Side-chain swaps in a minibinder for a bacterial putative pre-16S rRNA nuclease

The target was a putative pre-16S rRNA nuclease from bacteria.

Target sequence: MAKIIGLDLGSKTCGIAISDALQMIARALTTVRFESDDYEACLQEVLKILQEQKVKEVVLGLPKHMNGDIGVRGQISIDFSKMLEEHGIQVKLWDERLTTVSAERLLIQGDVSRKKRKKIIDQMAAVQILQSYLDHKGGGF

Starting binder sequence: EELEKIAKEIEEILKEAMETGIGDEEAYNAFKNFMEKLSEEIVFEIAYYFLHNPKYAEYGYRFSRLFIRYIREKQ

Co-folded model of the target and the binder:
């Protein structure tokens, strides 16, 4: 089986997780950075990673308001999925309310750089999205 | 080497929680109590180490869930 990549798309960063070849376990991969709202730049970096990892299936988090409405962030994710599909990538939009972690911004404290901490938090969000999808798809072990 | 020792302790907490079937709150309290012994710098270093180490890949989801809750509650 091919690996699957999970994405947590933000306005300046995209957290990336990747599955094993058996599509059972999600692990953190990296974080893509781009200028605020420059989703074309994000797309090019993500496509490069997909090619390097030989992945053609993506699970993209779909943020929703607590009442279930798709807001601005959700529409951005939908638009990004269409950009990926134009390049031959199969995209599954995955409702982030089906994970144990919301896409809400986390506060950062202490002396460590806010950007460094955000990178790992974004990767954790991507892991949550991808693992939730894998568990739903495969029934778990 | 120090991060690997910390990672093994975290693995044992997560493994024991899975094997004993303890509730989500009990698992979190065990995790929280261990993490509180660590400096804030080490907390984030261990997060990166644990999540990027293939040895602990099967715990990635569980670790991420507990870690995010821990950071959120320390705000």
């Amino acid at each position: 089986m091919a690996k699957i990549i999970g994405l947590d798309l933000g306005s300046k960063t995209c957290g990336i997780a990747i599955s094993d070849a058996l599509q059972m376990i999600a692990r953190a991969l990296t974080t893509v950075r781009f200028e605020s709202d420059d989703y074309e730049a994000c797309l090019q970096e993500v496509l490069k990673i997909l090619q390097e990892q030989k992945v053609k299936e993506v699970v993209l988090g779909l943020p929703k308001h607590m009442n279930g409405d798709i807001g601005v962030r959700g529409q951005i994710s939908i638009d990004f999925s269409k950009m990926l599909e134009e390049h031959g990538i199969q995209v599954k939009l995955w409702d982030e309310r089906l994970t144990t972690v919301s896409a809400e911004r986390l506060l950062i404290q202490g002396d460590v750089s806010r950007k460094k901490r955000k990178k790992i938090i974004d990767q954790m969000a991507a892991v949550q999205i991808l693992q939730s999808y894998l568990d739903h798809k495969g029934g778990g072990f | 080497e120090e991060l690997e020792k910390i990672a093994k302790e975290i693995e044992e907490i997560l493994k024991e929680a899975m094997e004993t079937g303890i509730g989500d709150e009990e698992a979190y309290n065990a995790f929280k109590n261990f993490m509180e012994k660590l400096s804030e710098e080490i907390v984030f270093e261990i997060a990166y180490y644990f999540l990027h180490n293939p040895k602990y890949a099967e715990y990635g989801y569980r670790f991420s869930r507990l870690f995010i809750r821990y950071i959120r509650e320390k705000q």

All structures and outcomes here were computed rather than measured, so every effect on binding is a prediction.

The first candidate put methionine in place of the binder's His52, a helix 3 residue that lay against target Ala28 and Leu29 and hydrogen-bonded to Gln123. It scored far below the starting design, which remained the running best. No reliable bound arrangement emerged. A flexible, nonpolar side chain may have been a poor match for this partly polar spot.

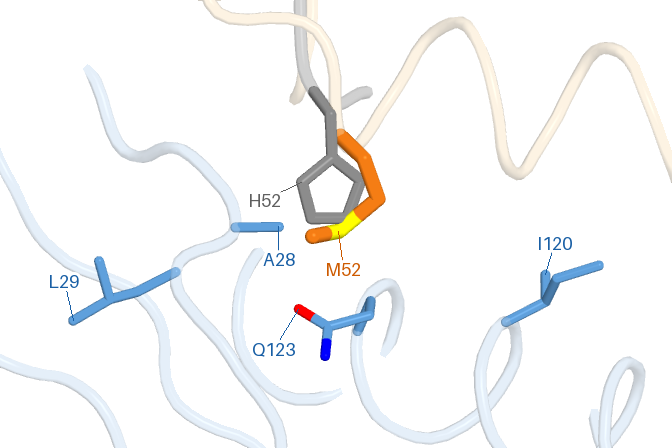
Methionine in place of binder His52 near target Ala28, Leu29 and Gln123, with the old side chain gray, the new one orange and target residues blue. The close-ups each come from a single predicted structure, whose polar contacts are dashed; only those that persist from model to model count as bonds in the text.

Next, phenylalanine replaced both Leu51, which touched target Ile120 and Met124, and Tyr61, which reached from helix 4 to target Gln128 and Gln131. The candidate ranked much worse, and its placement on the target was uncertain. A ring at 51 could have been too bulky, or the hydroxyl at 61 could have mattered beside the glutamines.

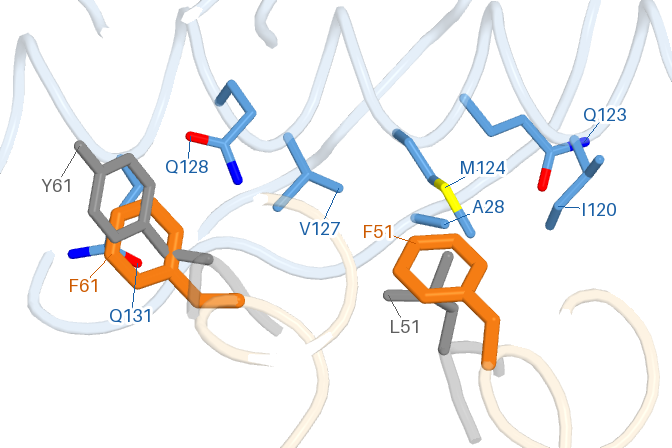
Phenylalanines in place of binder Leu51 and Tyr61, near target Ile120, Met124, Gln128 and Gln131.

Phenylalanine was then tried in place of His52, the hydrogen-bond partner of target Gln123. By the score it was far inferior, with no dependable binding pose. Keeping an aromatic ring was therefore not enough, and the position appeared to disfavor large hydrophobic residues.

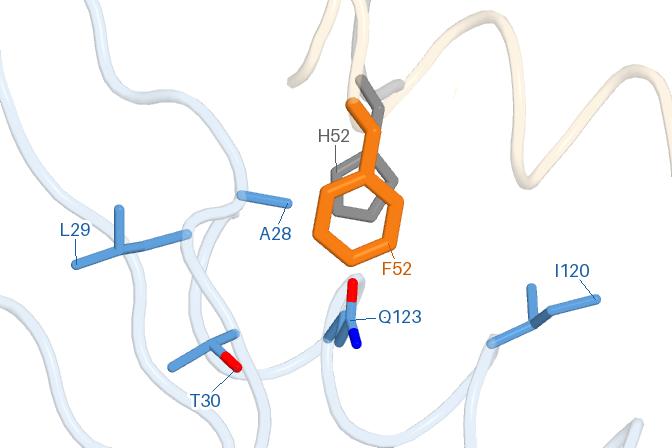
Phenylalanine in place of binder His52, near target Ala28, Leu29 and Gln123.

Asparagine in place of Glu58 altered a helix 4 residue that only grazed target Ile25. The score was essentially unchanged, and the swap was not kept. Asparagine made similarly faint contact, while binder Phe44 picked up target Ile121. The charge at this peripheral position seemed to matter little.

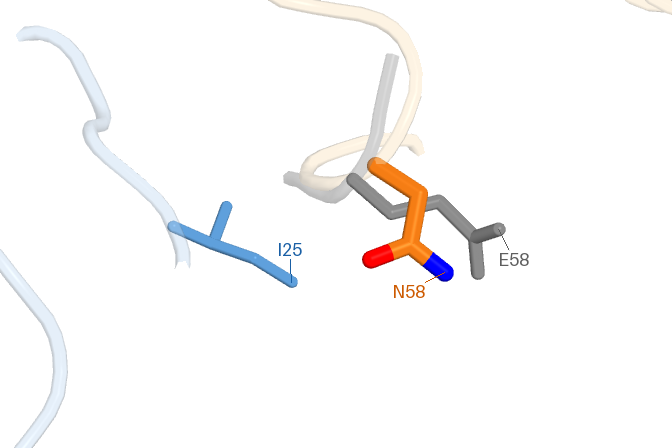
Asparagine in place of binder Glu58, beside target Ile25.

One candidate combined proline in place of Glu40, which formed a salt bridge with target Arg117, and valine in place of Phe63, which brushed target Met124. It scored far below the running best and could not be placed with confidence. Proline removed the charge pairing, and both new residues favor helices less than the old ones, so either might have been responsible.

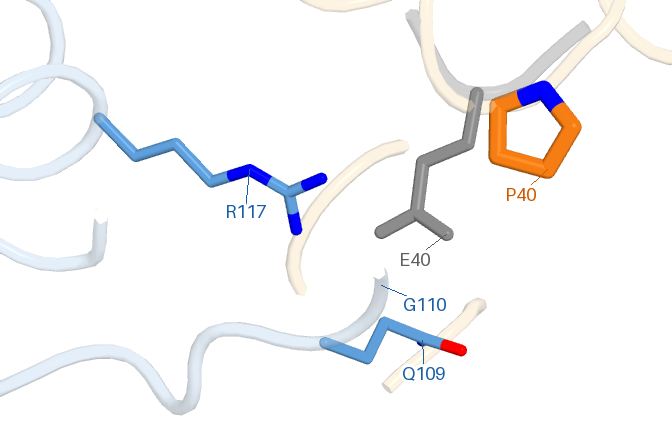
Proline in place of binder Glu40, laid onto the earlier design's pose near target Arg117.

Tryptophan was put in place of Phe44, whose ring rested against target Arg117 and Ile120. The modelled interface improved, and this candidate became the running best. Tryptophan kept those contacts and extended to Ile121. Elsewhere, binder Gln75 met target Leu106 and binder Leu51 lost touch with Ile120. The larger ring probably covered more of the nonpolar surface formed by the isoleucines and the arginine's stem.

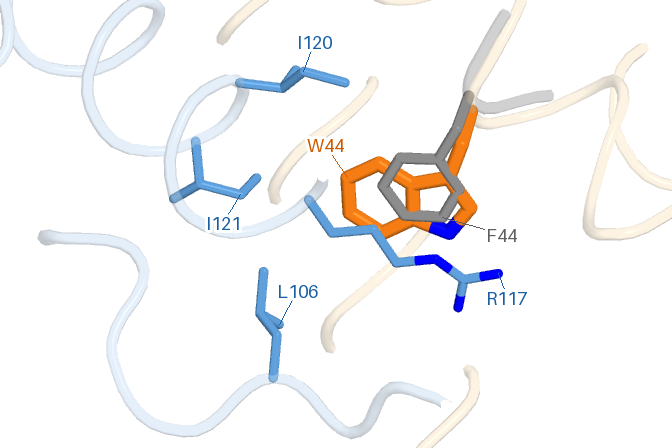
Tryptophan in place of binder Phe44, near target Arg117, Ile120 and Ile121.

Arginine in place of Ile42, which had no lasting contact with the target, was paired with methionine in place of Ile68, which touched target Met124. The pair ranked better, and both swaps were carried forward. Arg42 stayed clear of the target, whereas Met68 reached Val101 and Ile121 as well as Met124. A longer, unbranched chain plausibly fitted this hydrophobic patch, although its effect was not separated from that of Arg42.

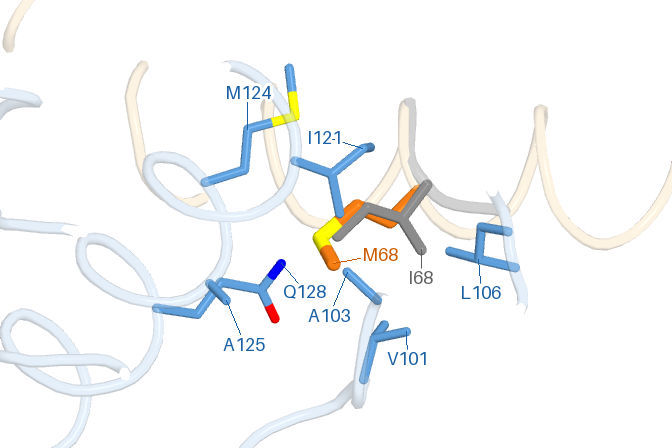
Methionine in place of binder Ile68, near target Val101, Ile121 and Met124.

The next candidate had lysine in place of Ala47, at the fringe of target Ile120 and Met124, and aspartate in place of Arg72, which then had no consistent partner on the target. It was markedly inferior by the score, and no trustworthy complex was predicted. Lysine may have forced bulk and charge against a hydrophobic surface, or aspartate may have weakened helix 4.

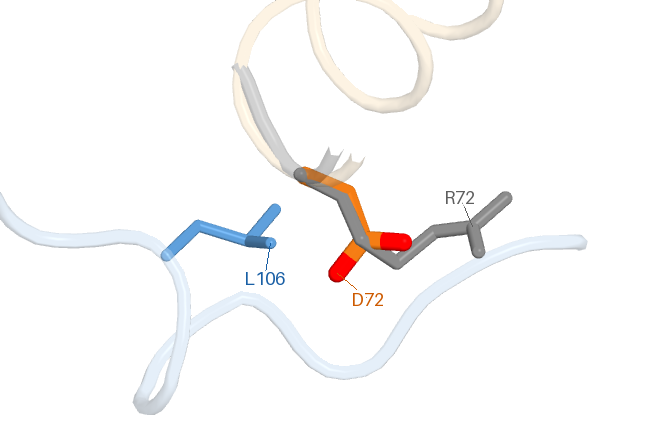
Aspartate in place of binder Arg72, laid onto the earlier design's pose near target Leu106.

Four swaps were then made in helix 4: leucine in place of Glu58, glutamine in place of Gly60, leucine in place of Phe63 and isoleucine in place of Arg65. Phe63 had rested on target Met124, while Glu58 had only skimmed Ile25, Gly60 Val127, and Arg65 Thr100 and Gln128. The candidate scored above the running best and replaced it.

Leu58 now sat against target Ile25 and Ile65 against Gln128, while Leu63 made no regular contact. Gln60 lay along target Arg27 and hydrogen-bonded to the backbone of Ala28. The binder's Ala57 also met Arg27, and its Ser64 and Gln75 gained hydrogen bonds to target Gln128 and the Leu107 backbone, respectively. The gain may have reflected this wider grip, but it could not be assigned to one swap.

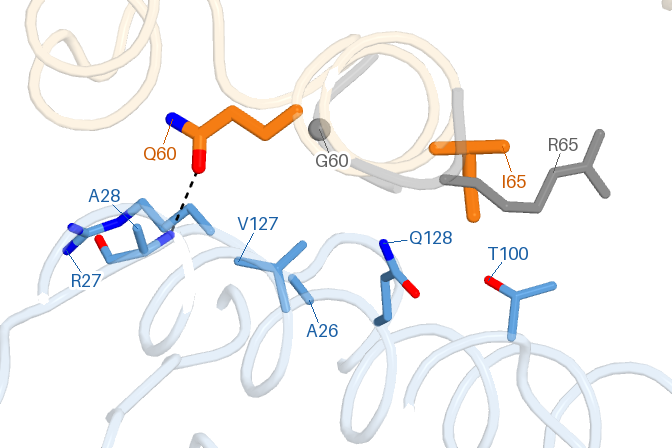
Glutamine in place of binder Gly60 and isoleucine in place of Arg65, near target Arg27, Ala28 and Gln128.

Valine in place of Leu58, the neighbor of target Ile25, came with alanine in place of Lys74, which made no sustained contact. The candidate ranked about level and was set aside. Valine scarcely reached Ile25, and alanine stayed off the target. As with asparagine earlier, position 58 seemed to contribute little.

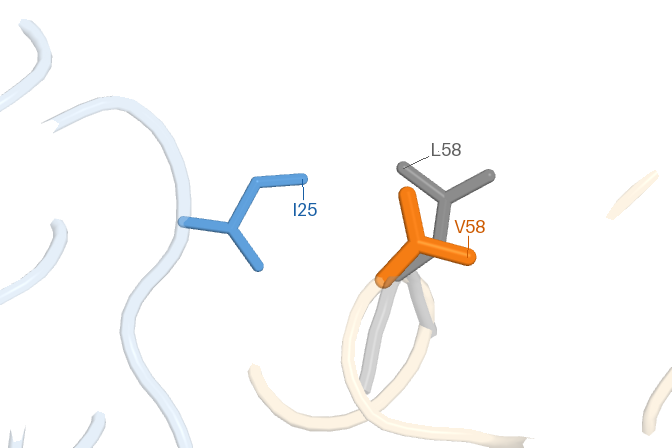
Valine in place of binder Leu58, beside target Ile25.

Another candidate carried glutamine in place of Ser64, arginine in place of Ile65, leucine in place of Phe67 and glutamine in place of Met68. Ser64, Phe67 and Met68 had all touched target Met124, with Met68 also reaching Glu104, Ile121 and Ala125. Ile65 had leaned on target Gln128, to which Ser64 was hydrogen-bonded. The modelled interface deteriorated sharply, leaving no well-defined pose. Crowding at 64 and a polar amide at 68 were both plausible causes.

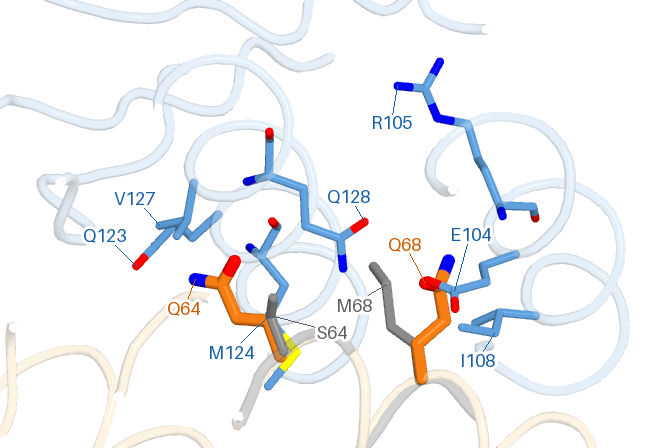
Glutamines in place of binder Ser64 and Met68, laid onto the earlier design's pose near target Glu104, Met124 and Gln128.

Aspartate in place of Tyr48, which touched target Ile120, was combined with isoleucine in place of Leu51, which touched target Ala28, Ile120 and Met124. The score hardly moved, and the running best stood. Both new residues kept the same partners, suggesting that 48 did not need a ring and that 51 tolerated another aliphatic residue of equal size.

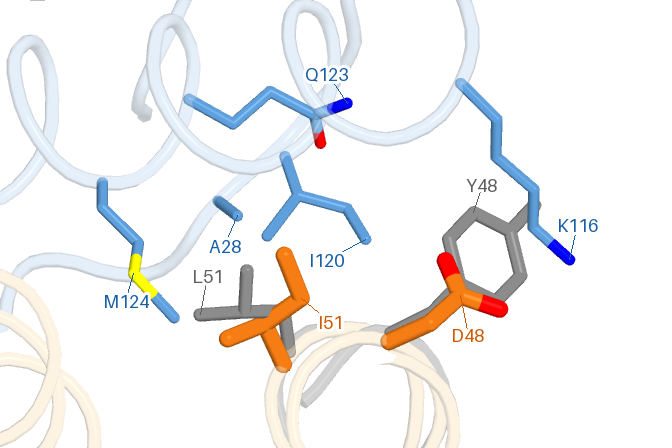
Aspartate in place of binder Tyr48 and isoleucine in place of Leu51, near target Ala28, Ile120 and Met124.

Toward the binder's C terminus, glutamate replaced both Arg69 and Ile71, glutamine replaced Lys74 and leucine replaced Gln75. Arg69 had grazed target Glu104, Ile71 had rested against Ile108, Gln75 had hydrogen-bonded to the Leu107 backbone, and Lys74 had been free. This candidate ranked far worse, with no convincing placement. Possible causes included repulsion from Glu104, a charge at a hydrophobic contact and the loss of a hydrogen-bonding side chain.

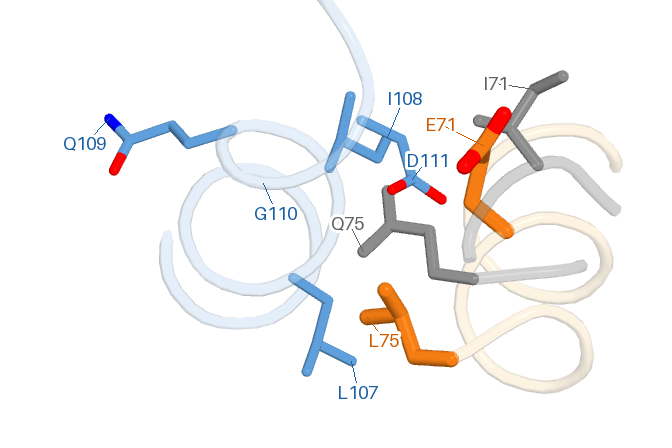
Glutamate in place of binder Ile71 and leucine in place of Gln75, laid onto the earlier design's pose near target Leu107 and Ile108.

The following candidate had phenylalanine in place of Tyr48, isoleucine in place of Leu51, valine in place of Phe67 and arginine in place of Gln75. Between them, the first three had covered target Ala28, Ile120 and Met124, while Gln75 had bonded to the Leu107 backbone. It scored well below the running best.

Phe48 added target Lys116, Ile51 traded Ile120 for Gln123, Val67 still touched Met124, and Arg75 formed a salt bridge with Asp111. Binder Glu40 no longer lay against target Arg117. The contacts did not clearly explain so large a drop, though valine may have covered Met124 less fully than a ring.

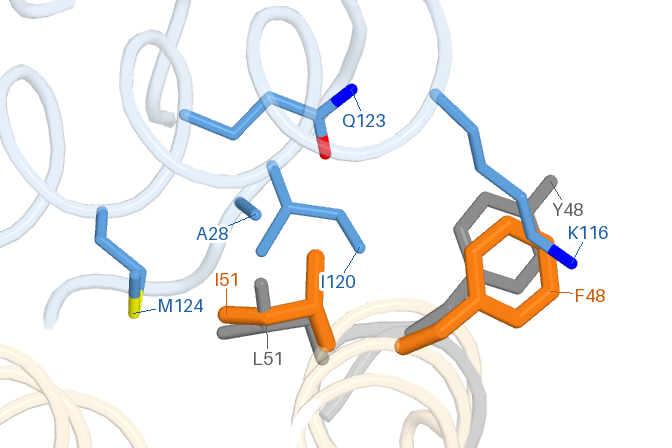
Phenylalanine in place of binder Tyr48 and isoleucine in place of Leu51, near target Lys116, Ile120, Gln123 and Met124.

Valine alone was put in place of Gln60, which lay along target Arg27 and hydrogen-bonded to the Ala28 backbone. The modelled interface deteriorated, so glutamine stayed. Valine touched target Val127 instead, and binder Ala57 lost its contact with Arg27. A short hydrocarbon side chain apparently could not make up for an amide able to reach the target's strand.

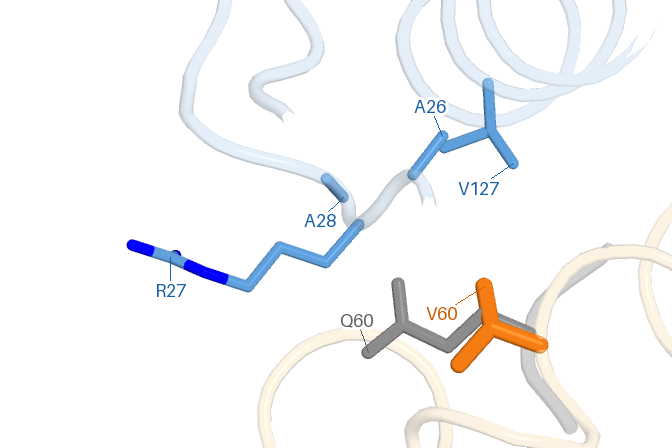
Valine in place of binder Gln60, near target Arg27, Ala28 and Val127.

Aspartate in place of Tyr48, on target Ile120, was next paired with asparagine in place of His52, which hydrogen-bonded to target Gln123. The result was superior by the score and became the running best. Asp48 kept Ile120 and formed a salt bridge with target Lys119, Asn52 only brushed Lys119 and Gln123, and binder Pro54 met target Arg27.

Asp48 had brought neither this bridge nor a gain when paired with Ile51, so the small, polar asparagine may have helped it reach the lysine. The histidine's hydrogen bond was evidently dispensable in this setting.

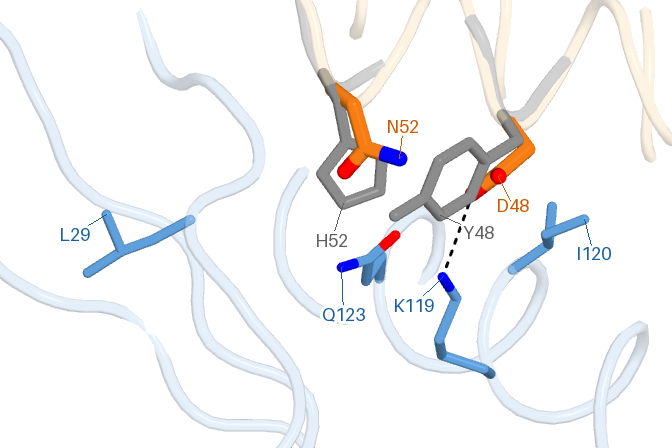
Aspartate in place of binder Tyr48 and asparagine in place of His52, near target Lys119, Ile120 and Gln123.

A further candidate put glutamine in place of Glu40, tyrosine in place of Ala57, aspartate in place of Tyr61 and isoleucine in place of Ser64. Glu40 had paired with target Arg117, Ala57 had touched Arg27, Tyr61 had covered Gln128 and Gln131, and Ser64 had touched Met124 and bonded to Gln128. It ranked much worse.

Tyr57 gained a hydrogen bond to target Arg27, but Gln40 lost the salt bridge and Asp61 scarcely reached Gln131. Ile64 met Met124, Val127 and Gln128 without hydrogen bonding, and binder Pro54, Ile65 and Met68 also gave up contacts. These losses probably outweighed the new bond.

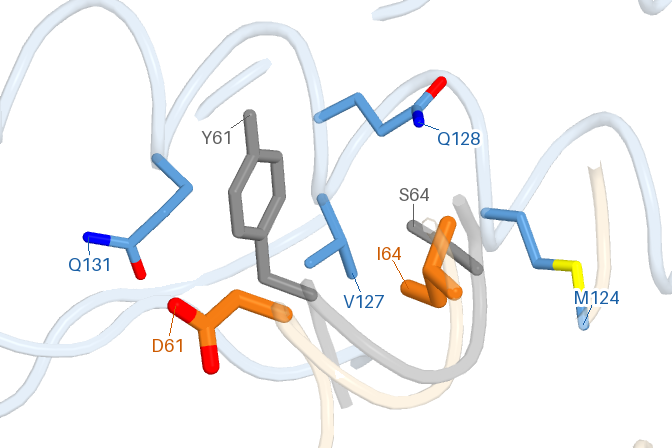
Aspartate in place of binder Tyr61 and isoleucine in place of Ser64, near target Met124, Val127, Gln128 and Gln131.

Isoleucine in place of Leu51, against target Ala28 and Met124, was tested with lysine in place of Arg72, now against target Leu106. The candidate scored on a par with the running best and was not adopted. Ile51 added Gln123, Lys72 kept Leu106, and binder Ile65 slipped off target Gln128. Both swaps preserved the side chain's character, which likely explained the even result.

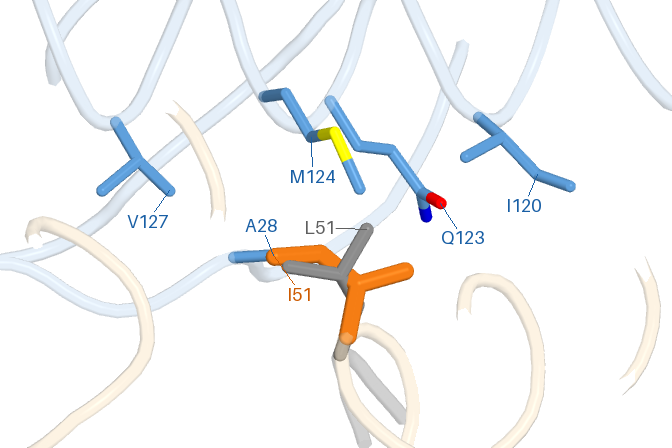
Isoleucine in place of binder Leu51, near target Ala28, Gln123 and Met124.

Tyrosine in place of Glu40, the partner of target Arg117, was combined with arginine in place of Ser64, which sat against target Met124 and Gln128. The score fell far below the running best, and the binding pose was unresolved. Tyrosine could not form a salt bridge, and arginine was probably too large for the serine's space, but their effects were not separated.

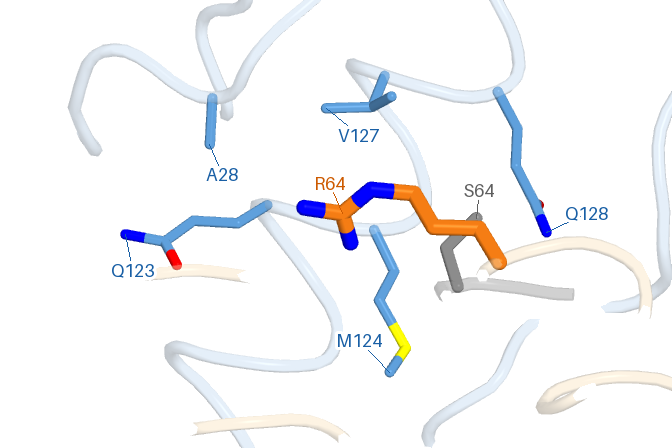
Arginine in place of binder Ser64, laid onto the earlier design's pose near target Met124 and Gln128.

The best design overall was the candidate that introduced Asp48 and Asn52, and it also carried Arg42, Trp44, Leu58, Gln60, Leu63, Ile65 and Met68. It ranked far better than the starting design, with a confidently predicted interface.

Final binder sequence: EELEKIAKEIEEILKEAMETGIGDEEAYNAFKNFMEKLSEERVWEIADYFLNNPKYALYQYRLSILFMRYIREKQ

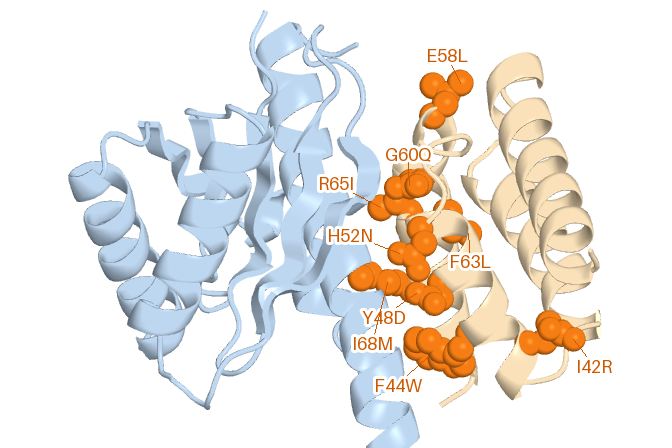
The final complex, with the target pale blue, the binder pale orange and side chains that differ from the start shown as orange spheres.

The predictions favored hydrophobic cover for the target's Ile120, Ile121 and Met124. On the binder, this meant a broad ring at 44, leucine or isoleucine at 51, phenylalanine at 67 and methionine at 68. Around that core they favored Glu40 opposite target Arg117, Asp48 opposite Lys119 together with a small polar residue at 52, Gln60 reaching the Ala28 backbone, and Tyr61 and a compact, hydrogen-bonding Ser64 beside Gln128. Position 58 was tolerant.

The clearest swaps to avoid, by these predictions, were large hydrophobic residues at 52 and valine at 60. Candidates that enlarged Ser64, removed the charge of Glu40, shrank Phe67 or replaced Tyr61 also scored far lower, although those swaps always came with others and their individual costs remained uncertain.